# Side-chain changes in a minibinder for a stress-response barrel protein

The target was a stress-response A/B barrel domain-containing protein from a Dehalococcoidia bacterium.

Target sequence: MIRHIVTITLLENAPAKDIEAFFEELTPISEHPKAMDYHCGWNFQDIGQRCDIGISCTFANQADFEEYMASPDHTQPGAILARISKHYSVIDFKEGSPAEGRADTWSRRGSS

Starting binder sequence: MTKEEKIALLSARVEDVLAASEENDAGYERDKEAYKGSSEEIIQAVYRAHIAISSGLQDQLFELFRQIREVEAQ

Computed backbone of the complex, before any changes:
């Protein structure tokens, strides 16, 4: 199974109506037939630097994940997200195994 | 150029990016059908090209809205 996690940090002054419109745009995504165990919520922790919104779901296999990633509901409407967000992050990983055997070959490629 | 004129130009660019995203999705649906039955390497190349374009358009959208906010703050 593949775990898909998105975290979103909002702009300090993001308008409430735009945030509501963003959650409305998530509805068809949350109902995607291949997305399982879908959860979306506000971060309740207010200590330290935190993301504001979290999204999580799973996919049975790589083909289902790729179908979801390529769906128009997922690929299209970034306008509201881009308007209300400071940034977002995405991670996709295989569930059920601990992080196996890559630490000794890992290379930091994101340093500028 | 006025604030309003700058925002109008940037907003027009937002609309261009949204139109490009719709064309990328429509093009992917056509390519999936055209390459149906092809090798896995070809099917993956079509998928990866589509995702790369989608990711780049999303980055452009974030940058355009960042610029709009900068102009609004002037």
């Amino acid at each position: 199974m593949i775990r898909h996690i998105v975290t979103i940090t909002l702009l300090e002054n993001a308008p409430a109506k735009d945030i509501e419109a963003f959650f409305e745009e998530l509805t068809p995504i949350s109902e995607h037939p291949k997305a399982m165990d879908y959860h979306c919520g506000w971060n309740f922790q207010d200590i330290g630097q935190r993301c504001d919104i979290g999204i999580s779901c799973t996919f049975a296999n790589q083909a289902d994940f790729e179908e979801y990633m390529a769906s128009p509901d997922h690929t299209q409407p970034g306008a509201i997200l881009a308007r209300i967000s400071k940034h977002y992050s995405v991670i996709d990983f295989k569930e059920g195994s601990p992080a196996e055997g890559r630490a000794d070959t890992w290379s930091r490629r994101g340093s500028s | 150029m006025t604030k309003e004129e700058k925002i109008a130009l940037l907003s027009a660019r937002v609309e261009d990016v949204l139109a490009a995203s719709e064309e990328n999705d429509a093009g992917y649906e056509r390519d999936k059908e055209a390459y149906k039955g092809s090798s896995e390497e070809i099917i993956q190349a079509v998928y990866r090209a589509h995702i790369a374009i989608s990711s780049g358009l999303q980055d452009q959208l974030f940058e355009l809205f960042r610029q709009i906010r900068e102009v609004e703050a002037q």

Every structure and effect on binding described here came from computation, not from experiment.

## Binder helix 2 and its partners

The first step introduced S54Y and D59S into binder helix 2, and the variant was predicted to far outperform the starting sequence. S54 had touched target T75, whereas the larger tyrosine also reached target H74. Position 59 made no steady contact in either form, so the ring was the likelier contributor, although the mutations were not separated. Both entered the parent sequence.

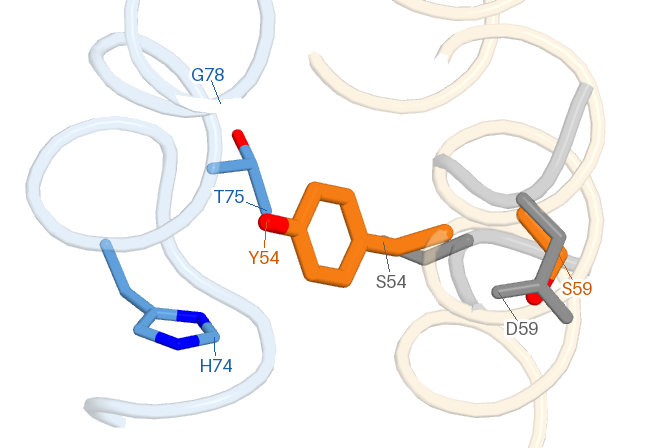
S54Y and D59S with target H74, T75 and G78, showing old side chains in gray, new ones in orange and target residues in blue. Throughout, dashed lines are the polar contacts of just the one model drawn; some don't hold up in repeat predictions, and the text doesn't count them.

When Y47L and L61E were introduced, the modelled complex was much weaker. Binder position 47 still lay against target E66, E67 and A70, and position 61 against target A79 and A82. These unchanged partners did not explain the loss, though placing a charge against two alanines may have been costly.

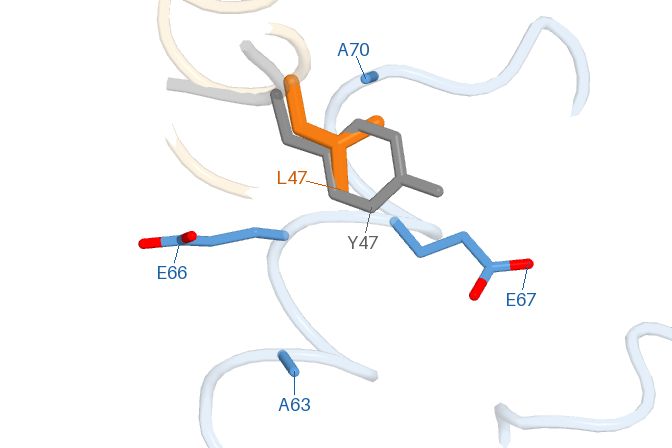
Y47L beside target A63, E66, E67 and A70.

With Y47F and F62L, affinity was expected to fall sharply. Binder Y47 had contacted target E66, E67 and A70, while binder F62 had covered target A82, S85 and Y88. The variant lacked a hydroxyl at one site and a ring at the other, but could not be placed reliably enough to show which mattered.

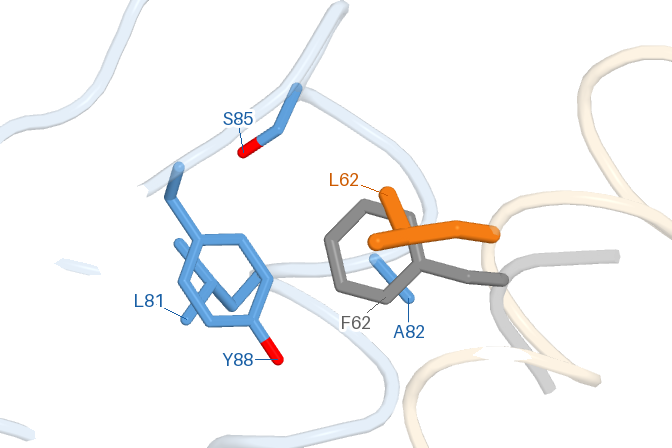
F62L with target L81, A82, S85 and Y88.

The computed effect of R69M on binding was strongly negative. The arginine, near the end of binder helix 2, had rested against target L11. Methionine might seem a natural partner for leucine, yet no dependable arrangement of the complex emerged, and the cause remained unclear.

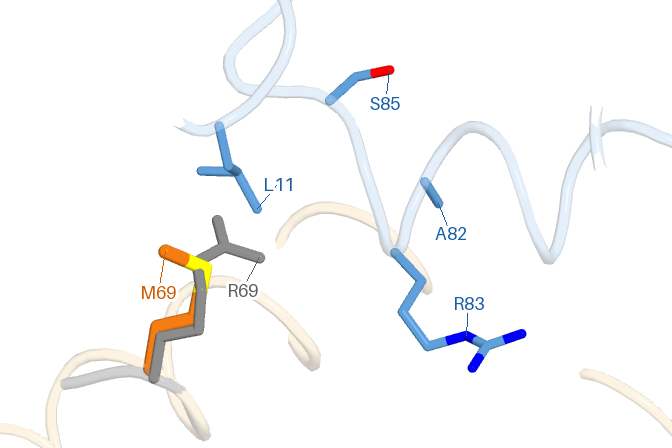
R69M overlaid on the parent's pose, near target L11, A82, R83 and S85.

The variant carrying Q44R and Y47F was predicted to underperform the parent sequence by a wide margin. Binder position 44 exchanged a hydrogen bond to target E66 for a salt bridge, and F47 touched target M69 instead of E67. Binder D25 and Y28 also lost their packing against target P72, which may have outweighed any local gain.

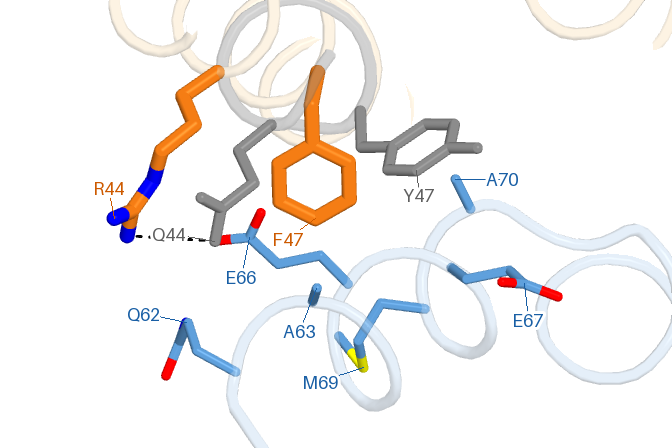
Q44R and Y47F with target Q62, A63, E66, E67, M69 and A70.

## Around target A70, P72 and A82

When Y28W and F65W were introduced, the predicted complex was weaker. Both tryptophans kept the earlier packing partners: target A70, S71 and P72 for binder position 28 in helix 1, and target A82 and R83 for position 65. However, the tyrosine's hydrogen bond to the backbone of target E67 disappeared, a possible part of the cost.

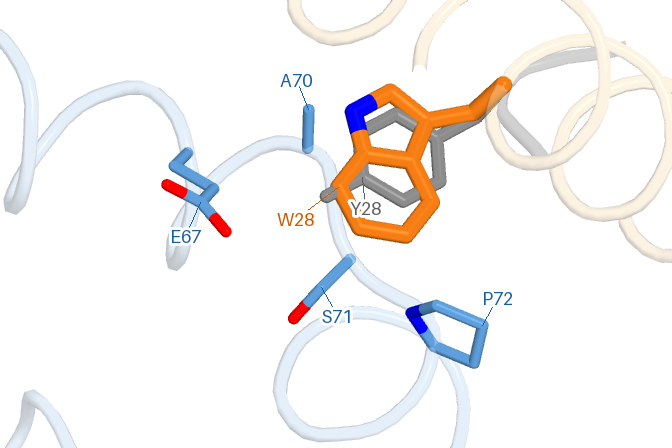
Y28W near target E67, A70, S71 and P72.

With E29L and Y47S, affinity was expected to increase. Binder E29 had only grazed target P72, whereas leucine settled against it, a reasonable match for proline's nonpolar ring. The small S47 retained only target E66, so this gain came despite reduced contact at that position. Both mutations were carried forward, with their separate contributions unknown.

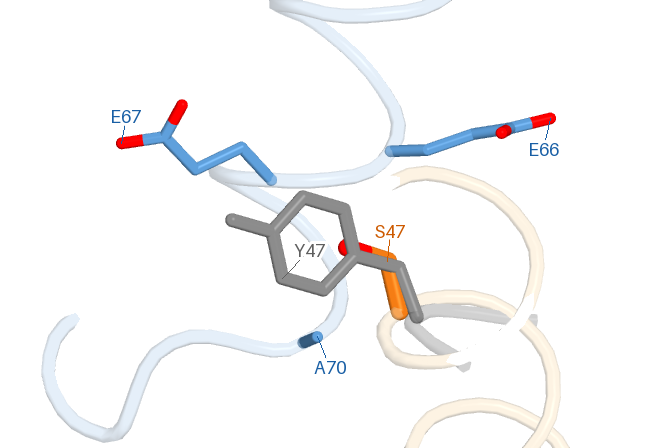
Y47S beside target E66, E67 and A70.

The predicted effect of H50N, in binder helix 2, was negative. Histidine had scarcely reached target A70, while asparagine packed against it. The added contact did not account for the decline.

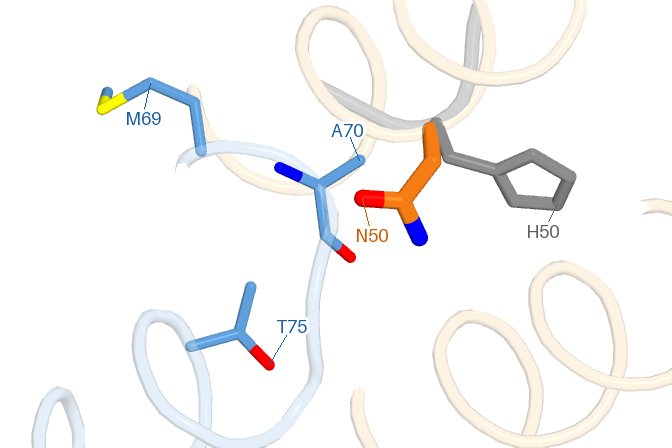
H50N with target M69, A70 and T75.

The I51Y and F62V variant fell short of the parent sequence in modelled binding. Binder position 51 kept target M69 and A70 but lost E66, and position 62 kept target A82 and Y88 but lost S85. Both new side chains may have fitted less snugly, and a hydrogen bond gained between binder Q58 and target Y88 did not compensate.

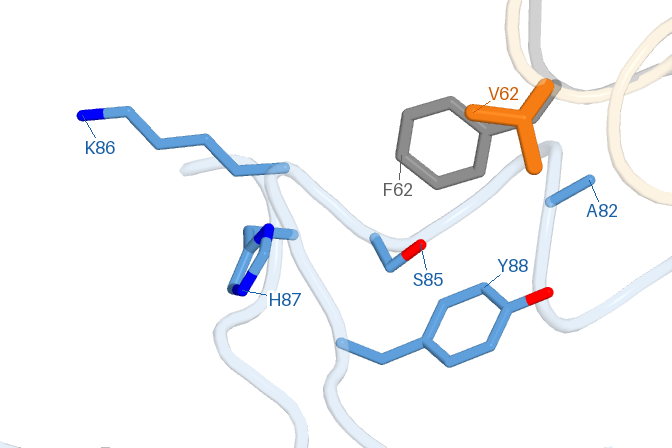
F62V with target A82, S85, K86, H87 and Y88.

When L18F and D25Y were introduced into binder helix 1, the computed complex was far weaker. Position 18 remained at the fringe of target A79. Y25 spread over target A70, S71 and P72 but lacked the aspartate's hydrogen bond to target T75. Binder L29 also lost target P72, suggesting that the ring crowded its neighbors.

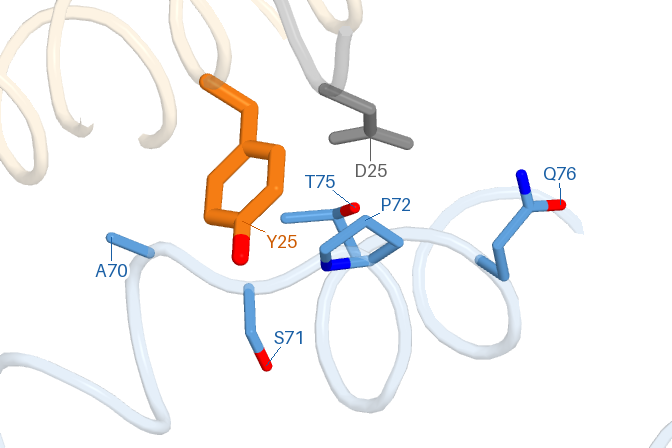
D25Y with target A70, S71, P72, T75 and Q76.

With D25Y and L61M, predicted affinity dropped steeply. The hydrogen bond to target T75 again vanished, as did the contacts of binder Y28 and L29 with target S71 and P72, respectively. Binder M61 kept target A82 but lost A79. The repeated pattern implicated D25Y without isolating it.

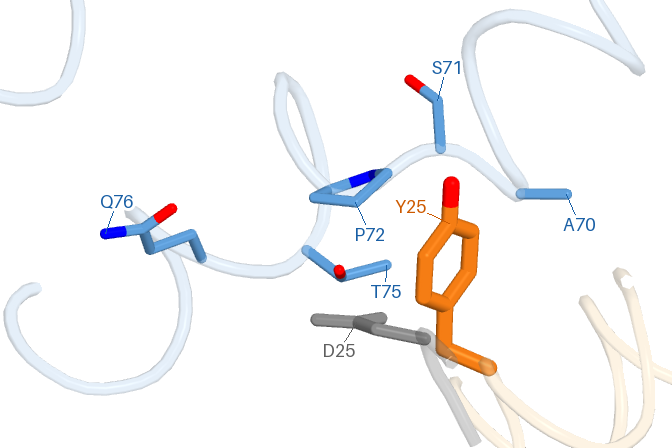
D25Y in this pairing, near target A70, S71, P72, T75 and Q76.

F65K had a large negative effect on predicted binding. The binder's phenylalanine had lain against target A82 and R83, and the lysine variant gave no trustworthy placement. Losing a broad nonpolar surface while bringing a positive charge near an arginine was a plausible cause.

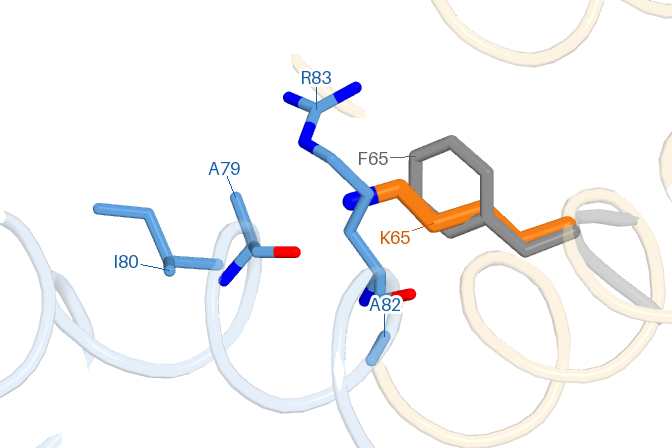
F65K overlaid on the parent's pose, with target A79, I80, A82 and R83.

## Target E66 and E67, and the surface beyond

The Q44R variant was predicted to outperform the parent sequence. Glutamine had touched target A63 and hydrogen-bonded to target E66. The longer, positively charged arginine kept A63, reached target Q62 and formed a salt bridge with E66, probably suiting this acidic patch. The mutation was retained. Its earlier loss had come alongside Y47F and in a different parent sequence, a reminder that a pair cannot settle the worth of either member.

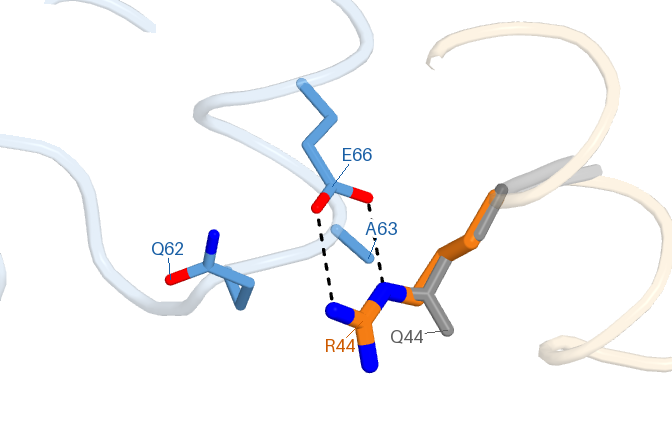
Q44R beside target Q62, A63 and E66.

When D25G and E40Q were introduced, the modelled complex weakened. Glycine gave up the hydrogen bond to target T75 and most contact with target P72, while Q40 in binder helix 2 drew away from target A63. Glycine's flexibility may also have destabilized helix 1.

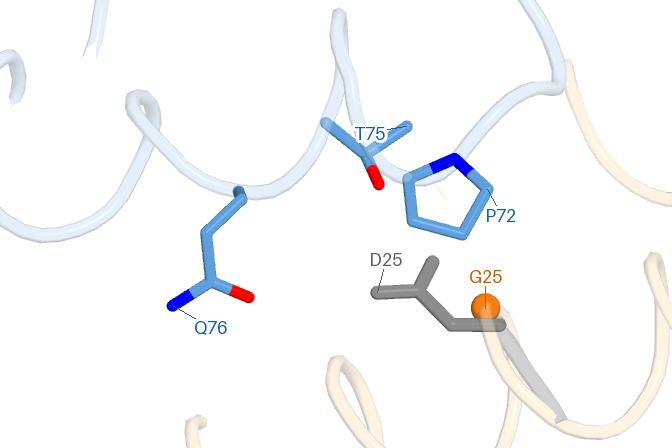
D25G near target P72, T75 and Q76.

With L29F and S47Y, affinity was expected to decrease greatly. Binder position 29 shifted from target P72 to S71, and the restored tyrosine touched target M69 as well as E66. Meanwhile, binder K32 and E40 lost their packing on target E67 and A63, respectively. The bulkier pair apparently disturbed the surrounding fit.

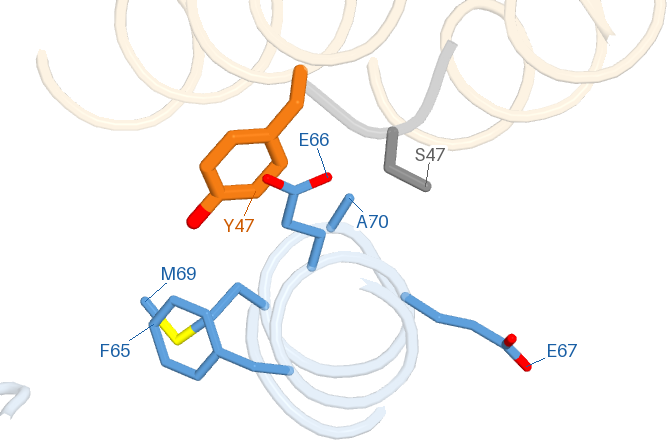
S47Y with target residues F65, E66, E67, M69 and A70.

The computed effect of K32Y, in binder helix 1, was strongly negative. Lysine had formed a salt bridge with target E67. Tyrosine covered target E66, E67 and A70 but offered no complementary charge, and the hydrogen bond from binder D25 to target T75 was also lost. Broader packing seemed a poor substitute for these polar interactions.

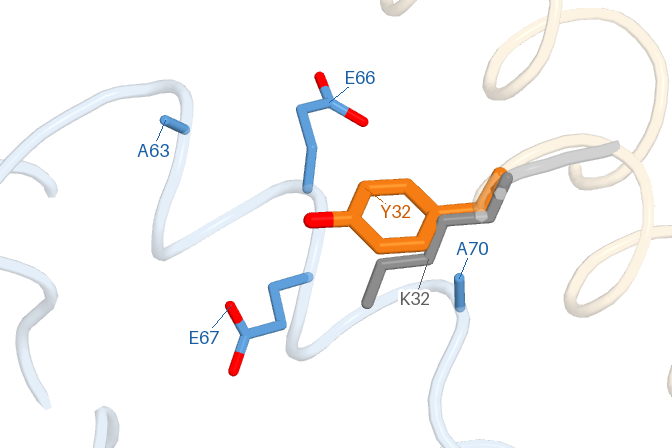
K32Y with target A63, E66, E67 and A70, the old binder overlaid on the new pose.

The F65N variant trailed the parent sequence in predicted binding. The short, polar asparagine hardly reached target A82 and R83, both of which phenylalanine had covered. Together with F65K, this suggested that the site favored a sizeable nonpolar surface.

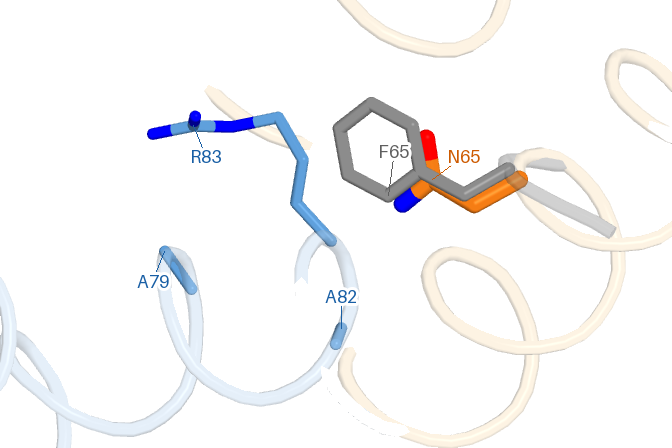
F65N near target A79, A82 and R83.

When S47T and L61Y were introduced, the modelled complex was about as tight as before. Threonine kept serine's contact with target E66, and tyrosine added target G78 to A79 and A82. Packing lost by binder K32 and E40 may have offset that addition. The parent sequence stayed unchanged.

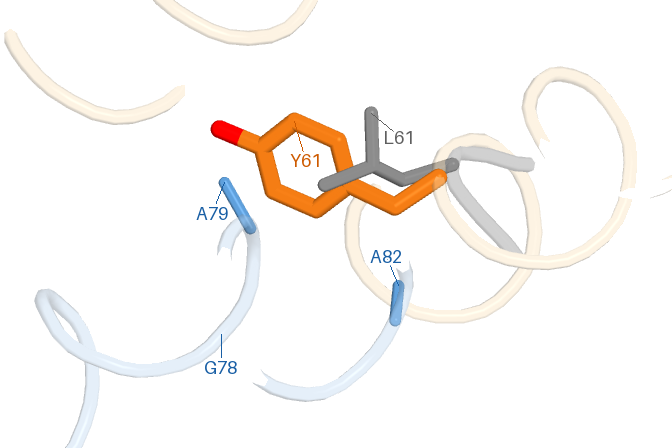
L61Y with target G78, A79 and A82.

With D25N and R48F, predicted affinity fell substantially. Asparagine preserved both the contact with target P72 and the hydrogen bond to target T75. In binder helix 2, however, R48 had formed a salt bridge with target E66, and phenylalanine found no steady partner. That loss was the likelier explanation, although removing the charge at position 25 could also have mattered.

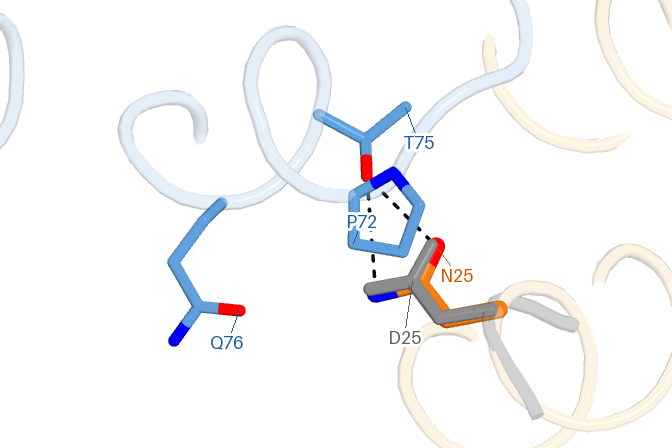
D25N beside target P72, T75 and Q76.

## The interface as a whole

The best design carried E29L, Q44R, Y47S, S54Y and D59S. It was predicted to bind far better than the starting sequence, through a confidently modelled interface.

Final binder sequence: MTKEEKIALLSARVEDVLAASEENDAGYLRDKEAYKGSSEEIIRAVSRAHIAIYSGLQSQLFELFRQIREVEAQ

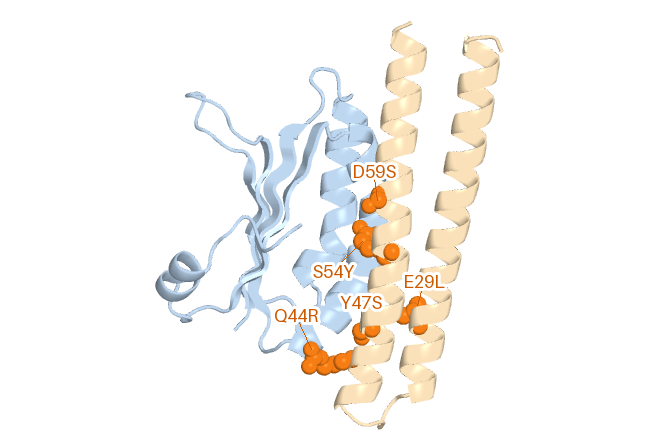
The final complex, with the target in pale blue, the binder in pale orange and the side chains changed from the start as orange spheres.

At the target's acidic patch, the predictions favored positive side chains: binder K32 against target E67, and binder R44 and R48 against target E66. Beside them, a small hydroxyl-bearing residue appeared to suit binder position 47.

In the middle, they favored a short hydrogen-bonding residue, binder D25, opposite target T75. Around it, binder L29 met target P72, binder Y28 and I51 met target A70, and binder Y54 covered target H74 and T75. At the far end, they favored nonpolar or aromatic residues, binder L61, F62 and F65, around target A82, with binder R69 retained beside target L11.

The predictions argued against replacing the salt bridges with aromatic rings, putting tyrosine or glycine at binder position 25, making position 65 polar or charged, and introducing H50N or R69M. The evidence was most direct at positions 32, 44, 50, 65 and 69, where mutations were tried alone. Extra bulk was generally disfavored when it cost neighboring residues their contacts.